The binder covered a surface of an actinomycete universal stress protein made of several loops, part of a strand and neighboring helices, where hydrophobic side chains lay among charged groups and exposed backbone.

Target sequence: MSTTAKPVLVGIDGSPTSFEAVRWAAREASHRSAPLRLVHADVSALGYVPDTLGTATPDSTNETAREFVSDWLRDAREIASAAAPELVVETVVRTGSARTVLLDESTTARLVVVGSRGLGSFSGVVLGSVAIALTHHGQCPVAVIREPDEGAEREDLPVVVGVDGSGPGELALRWAFDMASARSAELVAVHAWHDLVVGELWTRAQADETWESVRADEQRLLAEVLAGWREDYPDVTVHELVGYGKPARLLLDQANSARLVVVGARGRGGLAGLLLGSTSQTLLHHAPCPVVVAR

The starting design, a three-helix minibinder of 86 residues: GREALFALWDRVNYVFQVFYPAMREAFRDDPEALRELEEVDRLLDDVEQNLEAGDRFDPARARRKLREAAEKLARLYAEYKRRKAQ

The two are predicted to dock like this:
């Protein structure tokens, strides 16, 4: 008997974004023929909050909390079933903080899906501590889901991927092609480049010709990187975009018209001590669509 | 330290998270209670961002804001329980 396939994992905290994460994860798990694992981290099992909560007894508060959580898990299962009726769905309650529980679960998951932030934020917080912990320290790819915009429809939009030729960038390409193929979506591969310092001795016309030569070289490099992927995914229409500047700016420009964006956890030249590169951090804070951090 | 404050934040935030929808519904006709719920959320978010601030982490501010959040939450929860007993 073979081992159980690695699940797509979703953290449930009762927020609208966590329920949207369930819907998104159920579809992804279905595309991958992977089970879906719904996880709630139960902090109340570590004891009660100090007397600052008034006269409530720990037992009655914990019992009521468990009833609400049971309702959330039931609602999440219904969302998953509606999105993917034949999906194998498991629900689990684990003792501990959400950060600790989900980081541990990431060691045996295919993908972790979380909402960008928790319940009821009125402070303008864009990215909560669970999403930060998973994108920085998670042991598998992480998809960060935002609350859906009113009336917004992204189903017809392309998958966008950042390409820099690095190892983490190669993981991002695999995930982006898989996701585009599964969704019958087009792929936009974005490659950013920086010029070499051009000396003052060059005229504007000569500088323009040099820039066109560098752009052509960078376009060729992007095409070379994509060649094997195009062969392996002939059903995916790939649009190549080469631009001057920082990767994050180019990717954010495309994200406004993207179904989702995939980036590696670190890019070319990333420092060994850094767990999450500046491009990924920028996209996580600013992109208007789901962001998948591949690692 | 930071870990101890994060653990305390986790516990207060969990109670807020679990009971927020029920409290919001119970207080739907009480604008002052709703404003207090929003303030608890803002205080908890402020503490969370502070805990993630790296070199800029300010433990005195975190402790102060978290205590304020916990005290407001305790009052709101007690009022919620009184209304549910009706």
């Amino acid at each position: 008997m073979s081992t159980t396939a690695k699940p797509v994992l979703v953290g449930i905290d009762g927020s609208p974004t966590s329920f949207e994460a369930v819907r998104w994860a159920a579809r992804e798990a279905s595309h991958r023929s992977a089970p879906l694992r719904l996880v709630h981290a139960d902090v109340s099992a570590l004891g009660y909050v100090p007397d600052t909560l008034g006269t409530a007894t720990p037992d009655s508060t914990n019992e009521t909390a468990r009833e609400f959580v049971s309702d959330w898990l039931r609602d999440a299962r219904e969302i998953a079933s509606a999105a993917a009726p034949e999906l194998v769905v498991e629900t689990v309650v684990r003792t501990g903080s959400a950060r600790t529980v989900l980081l541990d679960e990431s060691t045996t998951a295919r993908l972790v899906v979380v909402g960008s932030r928790g319940l009821g934020s009125f402070s303008g917080v864009v990215l909560g501590s669970v999403a930060i912990a998973l994108t920085h320290h998670g042991q598998c790819p992480v998809a960060v889901i935002r609350e859906p915009d009113e009336g917004a429809e992204r189903e017809d939009l392309p998958v966008v991927v950042g390409v820099d030729g690095s190892g983490p960038g190669e993981l991002a390409l695999r995930w982006a092609f898989d996701m585009a193929s599964a969704r019958s979506a087009e792929l936009v591969a974005v490659h950013a480049w920086h010029d070499l310092v051009v000396g003052e001795l060059w005229t504007r016309a000569q500088a323009d010709e040099t820039w066109e030569s560098v752009r052509a070289d960078e376009q060729r490099l992007l095409a070379e990187v994509l060649a094997g992927w195009r062969e392996d995914y002939p059903d995916v229409t790939v649009h190549e975009l080469v631009g001057y500047g920082k990767p994050a700016r180019l990717l954010l420009d495309q994200a406004n018209s993207a179904r989702l964006v995939v980036v590696g956890a670190r890019g070319r030249g990333g420092l060994a001590g850094l767990l999450l590169g500046s491009t990924s951090q920028t996209l996580l804070h600013h992109a208007p669509c789901p962001v998948v951090v591949a690692r | 330290g930071r870990e101890a404050l994060f653990a305390l934040w986790d516990r207060v935030n969990y109670v807020f998270q679990v009971f927020y929808p029920a409290m919001r519904e119970a207080f739907r006709d009480d604008p002052e209670a709703l404003r207090e719920l929003e303030e608890v959320d803002r205080l908890l978010d402020d503490v969370e961002q502070n805990l993630e601030a790296g070199d800029r982490f300010d433990p005195a501010r975190a402790r102060r804001k978290l205590r304020e959040a916990a005290e407001k939450l305790a009052r709101l929860y007690a009022e919620y329980k009184r209304r549910k007993a009706q």

Every structure and every effect on binding described here was computed, not measured.

With Glu52→Met in trial 1, the binder was predicted to bind more avidly. Both side chains lay against the target's Ser129 and Ile132 from helix 2, but uncharged methionine probably suited the hydrophobic isoleucine better. This design became the parent sequence, the base for further mutations.

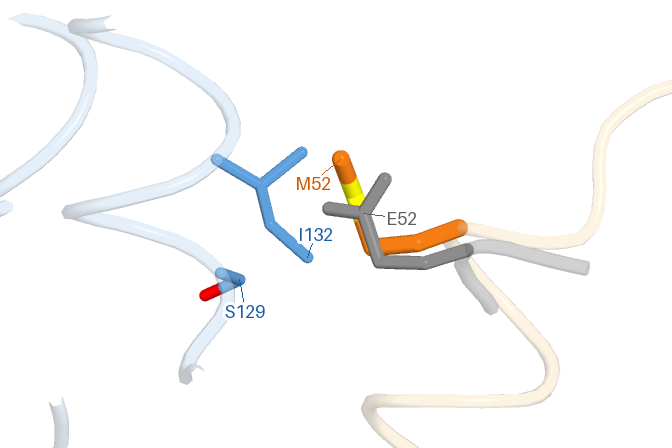
Glu52→Met beside target Ser129 and Ile132, with the old side chain gray, the new one orange and target residues blue. Throughout, dashed lines are the polar contacts of just the one model drawn; the discussion ignores those that don't recur across predictions.

In trial 2, Gln17→Met, Asp41→Leu and Tyr77→Glu amounted to a predicted downgrade. Met17 and Leu41 both reached target Leu119, and Glu77 kept a hydrogen bond to target Thr61. However, methionine could not reproduce glutamine's hydrogen bond to the backbone of target Asp13, and some packing elsewhere disappeared. Either loss may have mattered, and the parent sequence stayed.

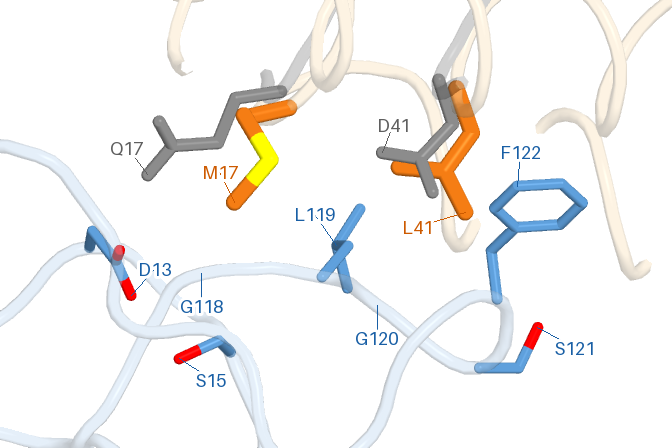
Gln17→Met and Asp41→Leu with target Asp13, Leu119 and Phe122.

As for Phe6→Trp, Gln17→Lys and Arg63→Glu in trial 3, the modelled binder held on more tightly. Lys17, on helix 1, formed a salt bridge with target Asp13 and rested against Leu119, a plausible fit for a positive charge on a hydrocarbon stem. Trp6 retained the contacts with target Arg99 and Ser129, while position 63 had no consistent partner before or after. No mutation was isolated, and all three were carried forward.

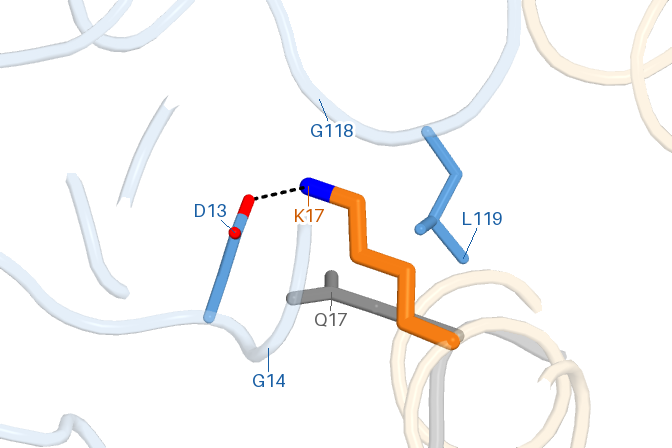
Gln17→Lys with target Asp13 and Leu119.

Val15→Phe, Glu38→Asp and Lys81→Glu, in trial 4, left predicted binding about equal to that of the parent sequence. Phe15 only grazed target Thr61, position 38 remained without a stable contact, and position 81 lost a faint touch on target Ser60. The mutations were not kept.

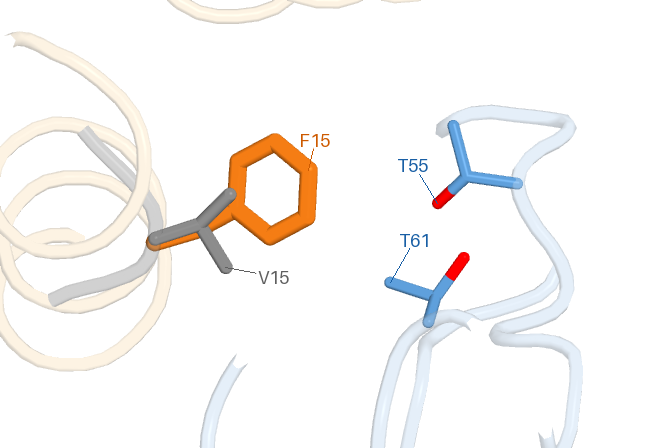
Val15→Phe with target Thr55 and Thr61.

The change in trial 5 was Tyr14→Leu, and the computed hold was far looser. From helix 1, tyrosine had packed against target His40, Asp42 and Val43, hydrogen-bonding to the first two. Leucine, shorter and lacking a hydroxyl, kept only Val43, and new packing elsewhere apparently could not compensate. Tyr14 stayed.

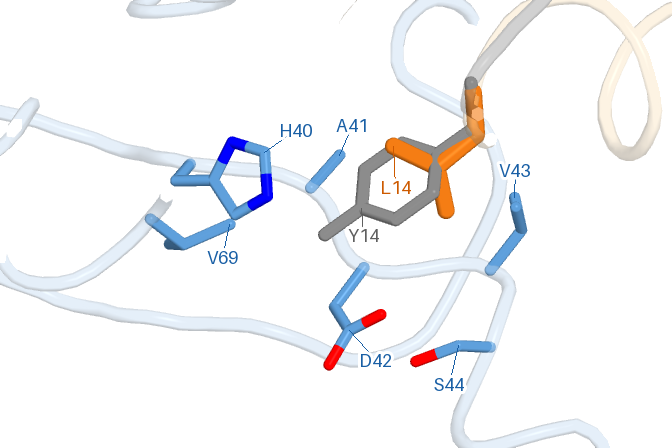
Tyr14→Leu with target His40, Asp42 and Val43.

Trial 6 evaluated Val18→Gly, Gln49→Met and Lys84→Tyr, and the result was predicted to bind far more loosely. Val18 had nestled among target Ala65, Phe68 and Trp72, Gln49 had hydrogen-bonded to the backbone of target Leu127, and Lys84 had been peripheral. The discarded variant could not be placed reliably, so its contacts were unknown. Glycine may have both removed packing and destabilized helix 1.

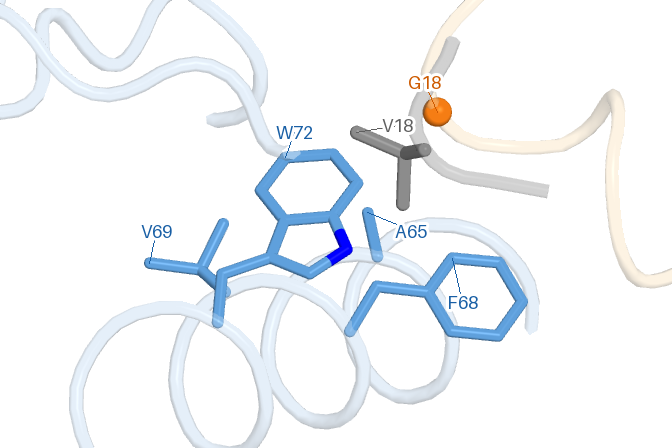
Val18→Gly with target Ala65, Phe68 and Trp72.

With Trp6→Phe, Lys17→Arg and Met52→Glu in trial 7, the binder was expected to bind far less avidly. Arginine preserved the salt bridge to target Asp13, and positions 6 and 52 kept their partners, so the contacts did not explain the drop. Undoing the mutation from trial 1 probably contributed. The parent sequence stood.

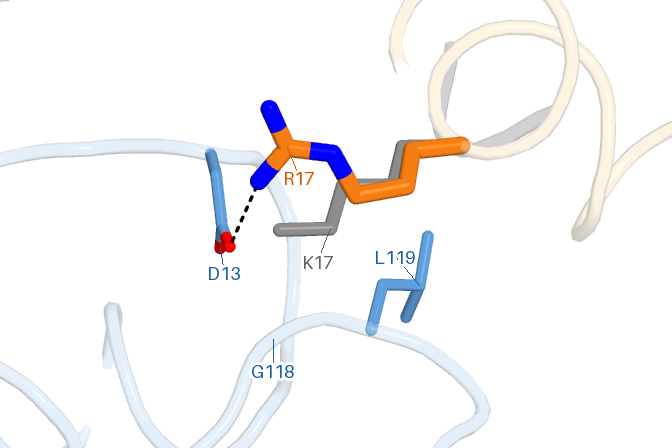
Lys17→Arg with target Asp13 and Leu119.

Tyr20→Leu, Glu48→Tyr and Tyr80→His made trial 8 a large predicted downgrade, and were dropped. No trustworthy arrangement of the complex emerged. In the parent sequence, Tyr20 had leaned on target Leu119, Tyr80 had brushed Phe68, and Glu48 had hydrogen-bonded to both the backbone and side chain of target Ser129. A bulky ring may have fitted that polar site poorly.

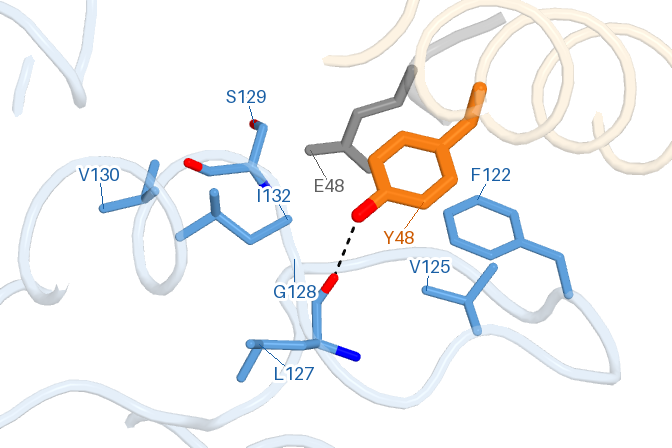
Glu48→Tyr with target Gly128 and Ser129.

As for Lys17→Ile, Val18→Thr and Gln49→Asp in trial 9, modelled binding was much looser. Ile17 could not form the salt bridge to target Asp13, Thr18 lost target Phe68, and Asp49 gave up the hydrogen bond to target Leu127. New salt bridges from binder positions 48 and 49 to target Arg117 seemingly did not repay these losses, and nothing was kept.

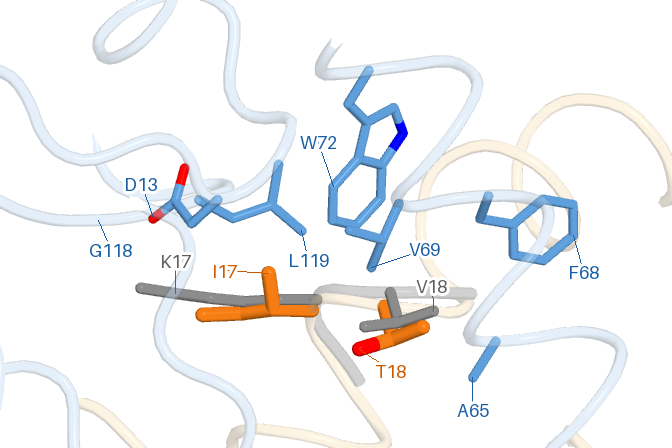
Val18→Thr and Lys17→Ile with target Asp13, Phe68, Trp72 and Leu119.

In trial 10, Asp10→Asn, Tyr77→Gly and Lys84→Arg rendered predicted binding far weaker. Neutral Asn10 lost the salt bridge to target Arg99, while Gly77, on helix 3, lost both the hydrogen bond and the packing with target Thr61. Either could have outweighed the new hydrogen bond from Arg84 to target Thr64. The parent sequence was unchanged.

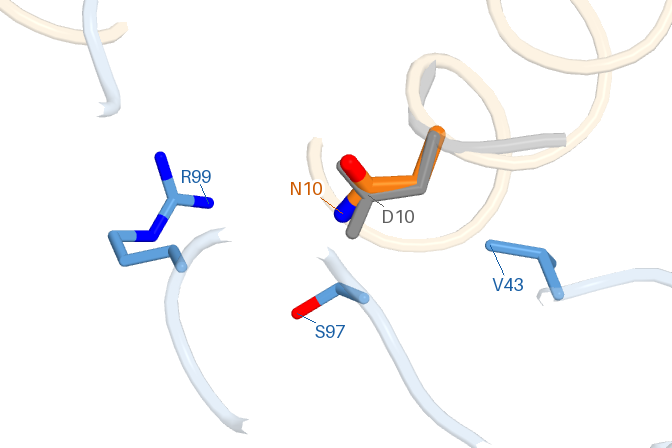
Asp10→Asn with target Val43, Ser97 and Arg99.

The changes in trial 11 were Asp10→His, Asp45→Ile and Gln49→Leu, and the computed hold was much looser. Both Ile45 and Leu49 found hydrophobic contact with target Val126, but the hydrogen bond to target Leu127 vanished. Target Arg99 also lost its salt bridge with binder position 10 and its packing with Trp6, plausibly a heavy cost. The set was discarded.

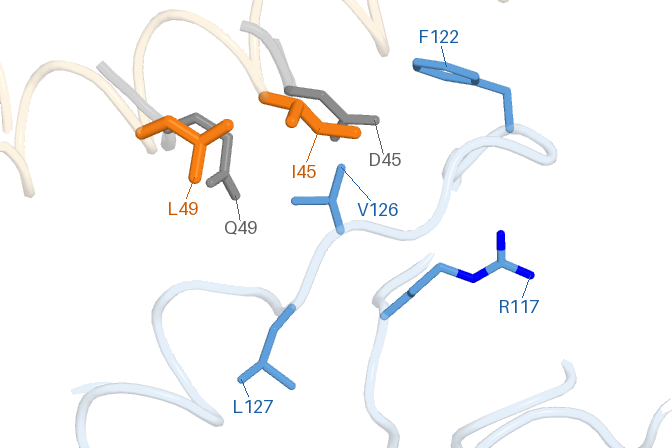
Asp45→Ile and Gln49→Leu with target Phe122, Val126 and Leu127.

Trial 12 evaluated Val15→Phe, Asp41→Gly and Tyr77→His, and the result was predicted to bind more tightly. Where valine had lacked a steady partner, Phe15 settled against target Tyr48 and Val49. His77 still lay against target Thr61, though without the hydrogen bond. Gly41 hardly met the target but perhaps made room for its Phe122, which gained contacts with binder Phe16 and Tyr20. Since Phe15 had brought no evident gain in trial 4, any benefit probably depended on its companions. All three entered the parent sequence.

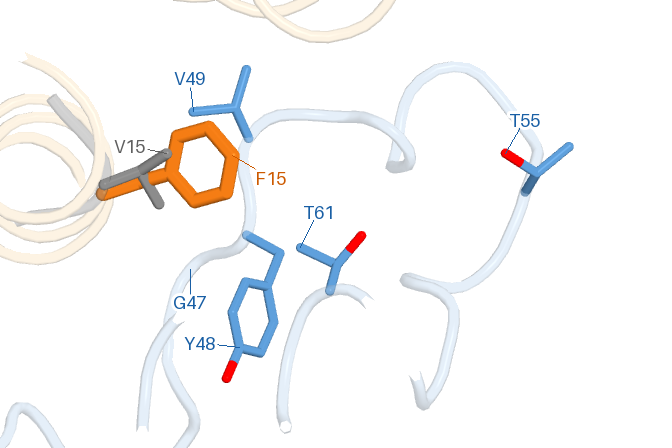
Val15→Phe with target Tyr48 and Val49.

With Val18→Thr, Arg42→His and Glu48→Gln in trial 13, the binder was predicted to bind far less avidly. The contacts offered little explanation: Thr18 and Gln48 kept their partners, and His42 traded packing on target Ser123 for a hydrogen bond to the Phe122 backbone. A hydroxyl in the hydrophobic surroundings of position 18, or the loss of charges, may have been responsible. None was retained.

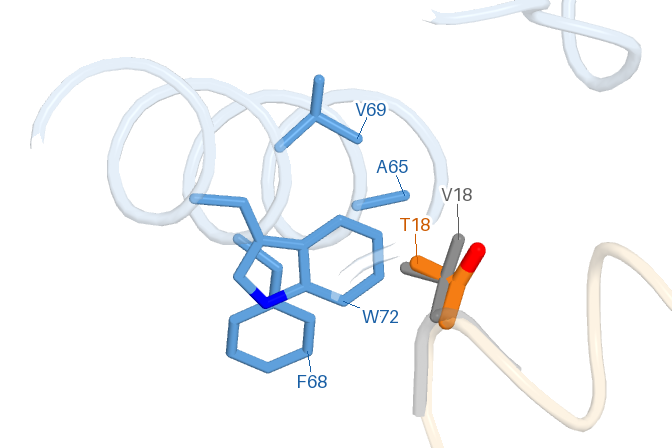
Val18→Thr with target Ala65, Phe68 and Trp72.

In trial 14, Trp6→Arg, Asp10→Asn and Phe15→Ile amounted to a large predicted downgrade. Arg6 put a positive charge near target Arg99 just as Asn10 gave up the salt bridge to it, probably replacing attraction with repulsion. Ile15 lost target Tyr48 and Val49, and the bridge from Lys17 to target Asp13 also broke. The parent sequence remained.

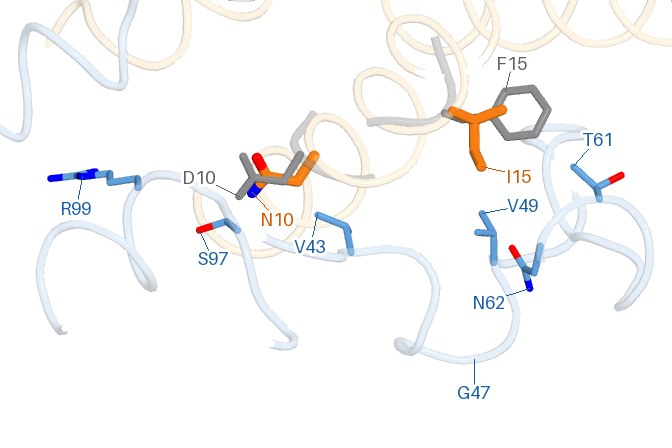
Phe15→Ile and Asp10→Asn with target Val49, Asn62, Ser97 and Arg99.

As for Glu38→Thr, Met52→Leu and Tyr80→Val in trial 15, modelled binding roughly matched that of the parent sequence. Leu52 preserved the packing on target Ser129 and Ile132, suggesting that another hydrophobic side chain could serve there. Thr38 only skimmed target Phe122, and Val80 lost a marginal contact with target Phe68. These mutations were not adopted.

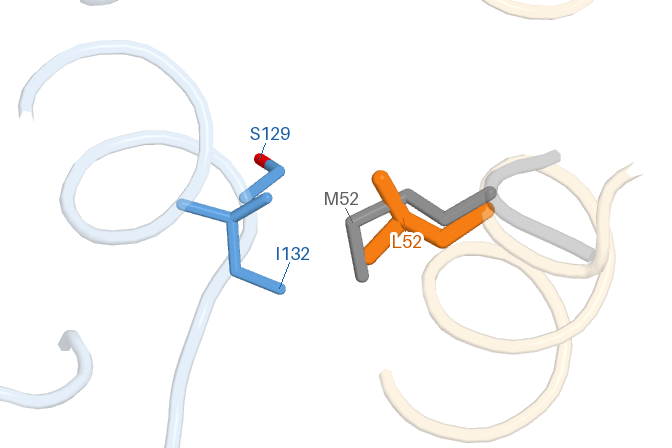
Met52→Leu with target Ser129 and Ile132.

The best design overall came from trial 12 and was predicted to bind far better than the starting design, with a confidently modelled interface. It carried Phe6→Trp, Val15→Phe, Gln17→Lys, Asp41→Gly, Glu52→Met, Arg63→Glu and Tyr77→His.

Final sequence: GREALWALWDRVNYFFKVFYPAMREAFRDDPEALRELEEVGRLLDDVEQNLMAGDRFDPARAERKLREAAEKLARLHAEYKRRKAQ

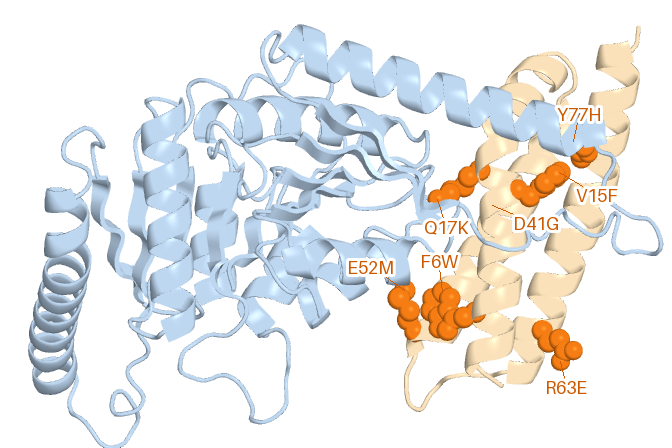
The final complex, with the target pale blue, the binder pale orange and side chains that differ from the start as orange spheres.

The predictions favored an interface carried by helices 1 and 2. The clearest evidence, from single mutations, supported tyrosine at binder position 14, hydrogen-bonded to target His40 and Asp42, and a hydrophobic side chain at 52, beside target Ile132.

Grouped mutations pointed less directly to an aromatic residue at 6 and aspartate at 10 around target Arg99, lysine at 17 for target Asp13, and valine at 18 against target Phe68 and Trp72. They also favored Glu48 and Gln49 along the target stretch from Val125 to Ser129 and, in the company of Gly41 and His77, phenylalanine at 15. The modelled results argued against a positive charge near target Arg99, glycine or threonine at binder position 18, and giving up the polar contacts of positions 10, 14 and 17 for hydrophobic packing alone.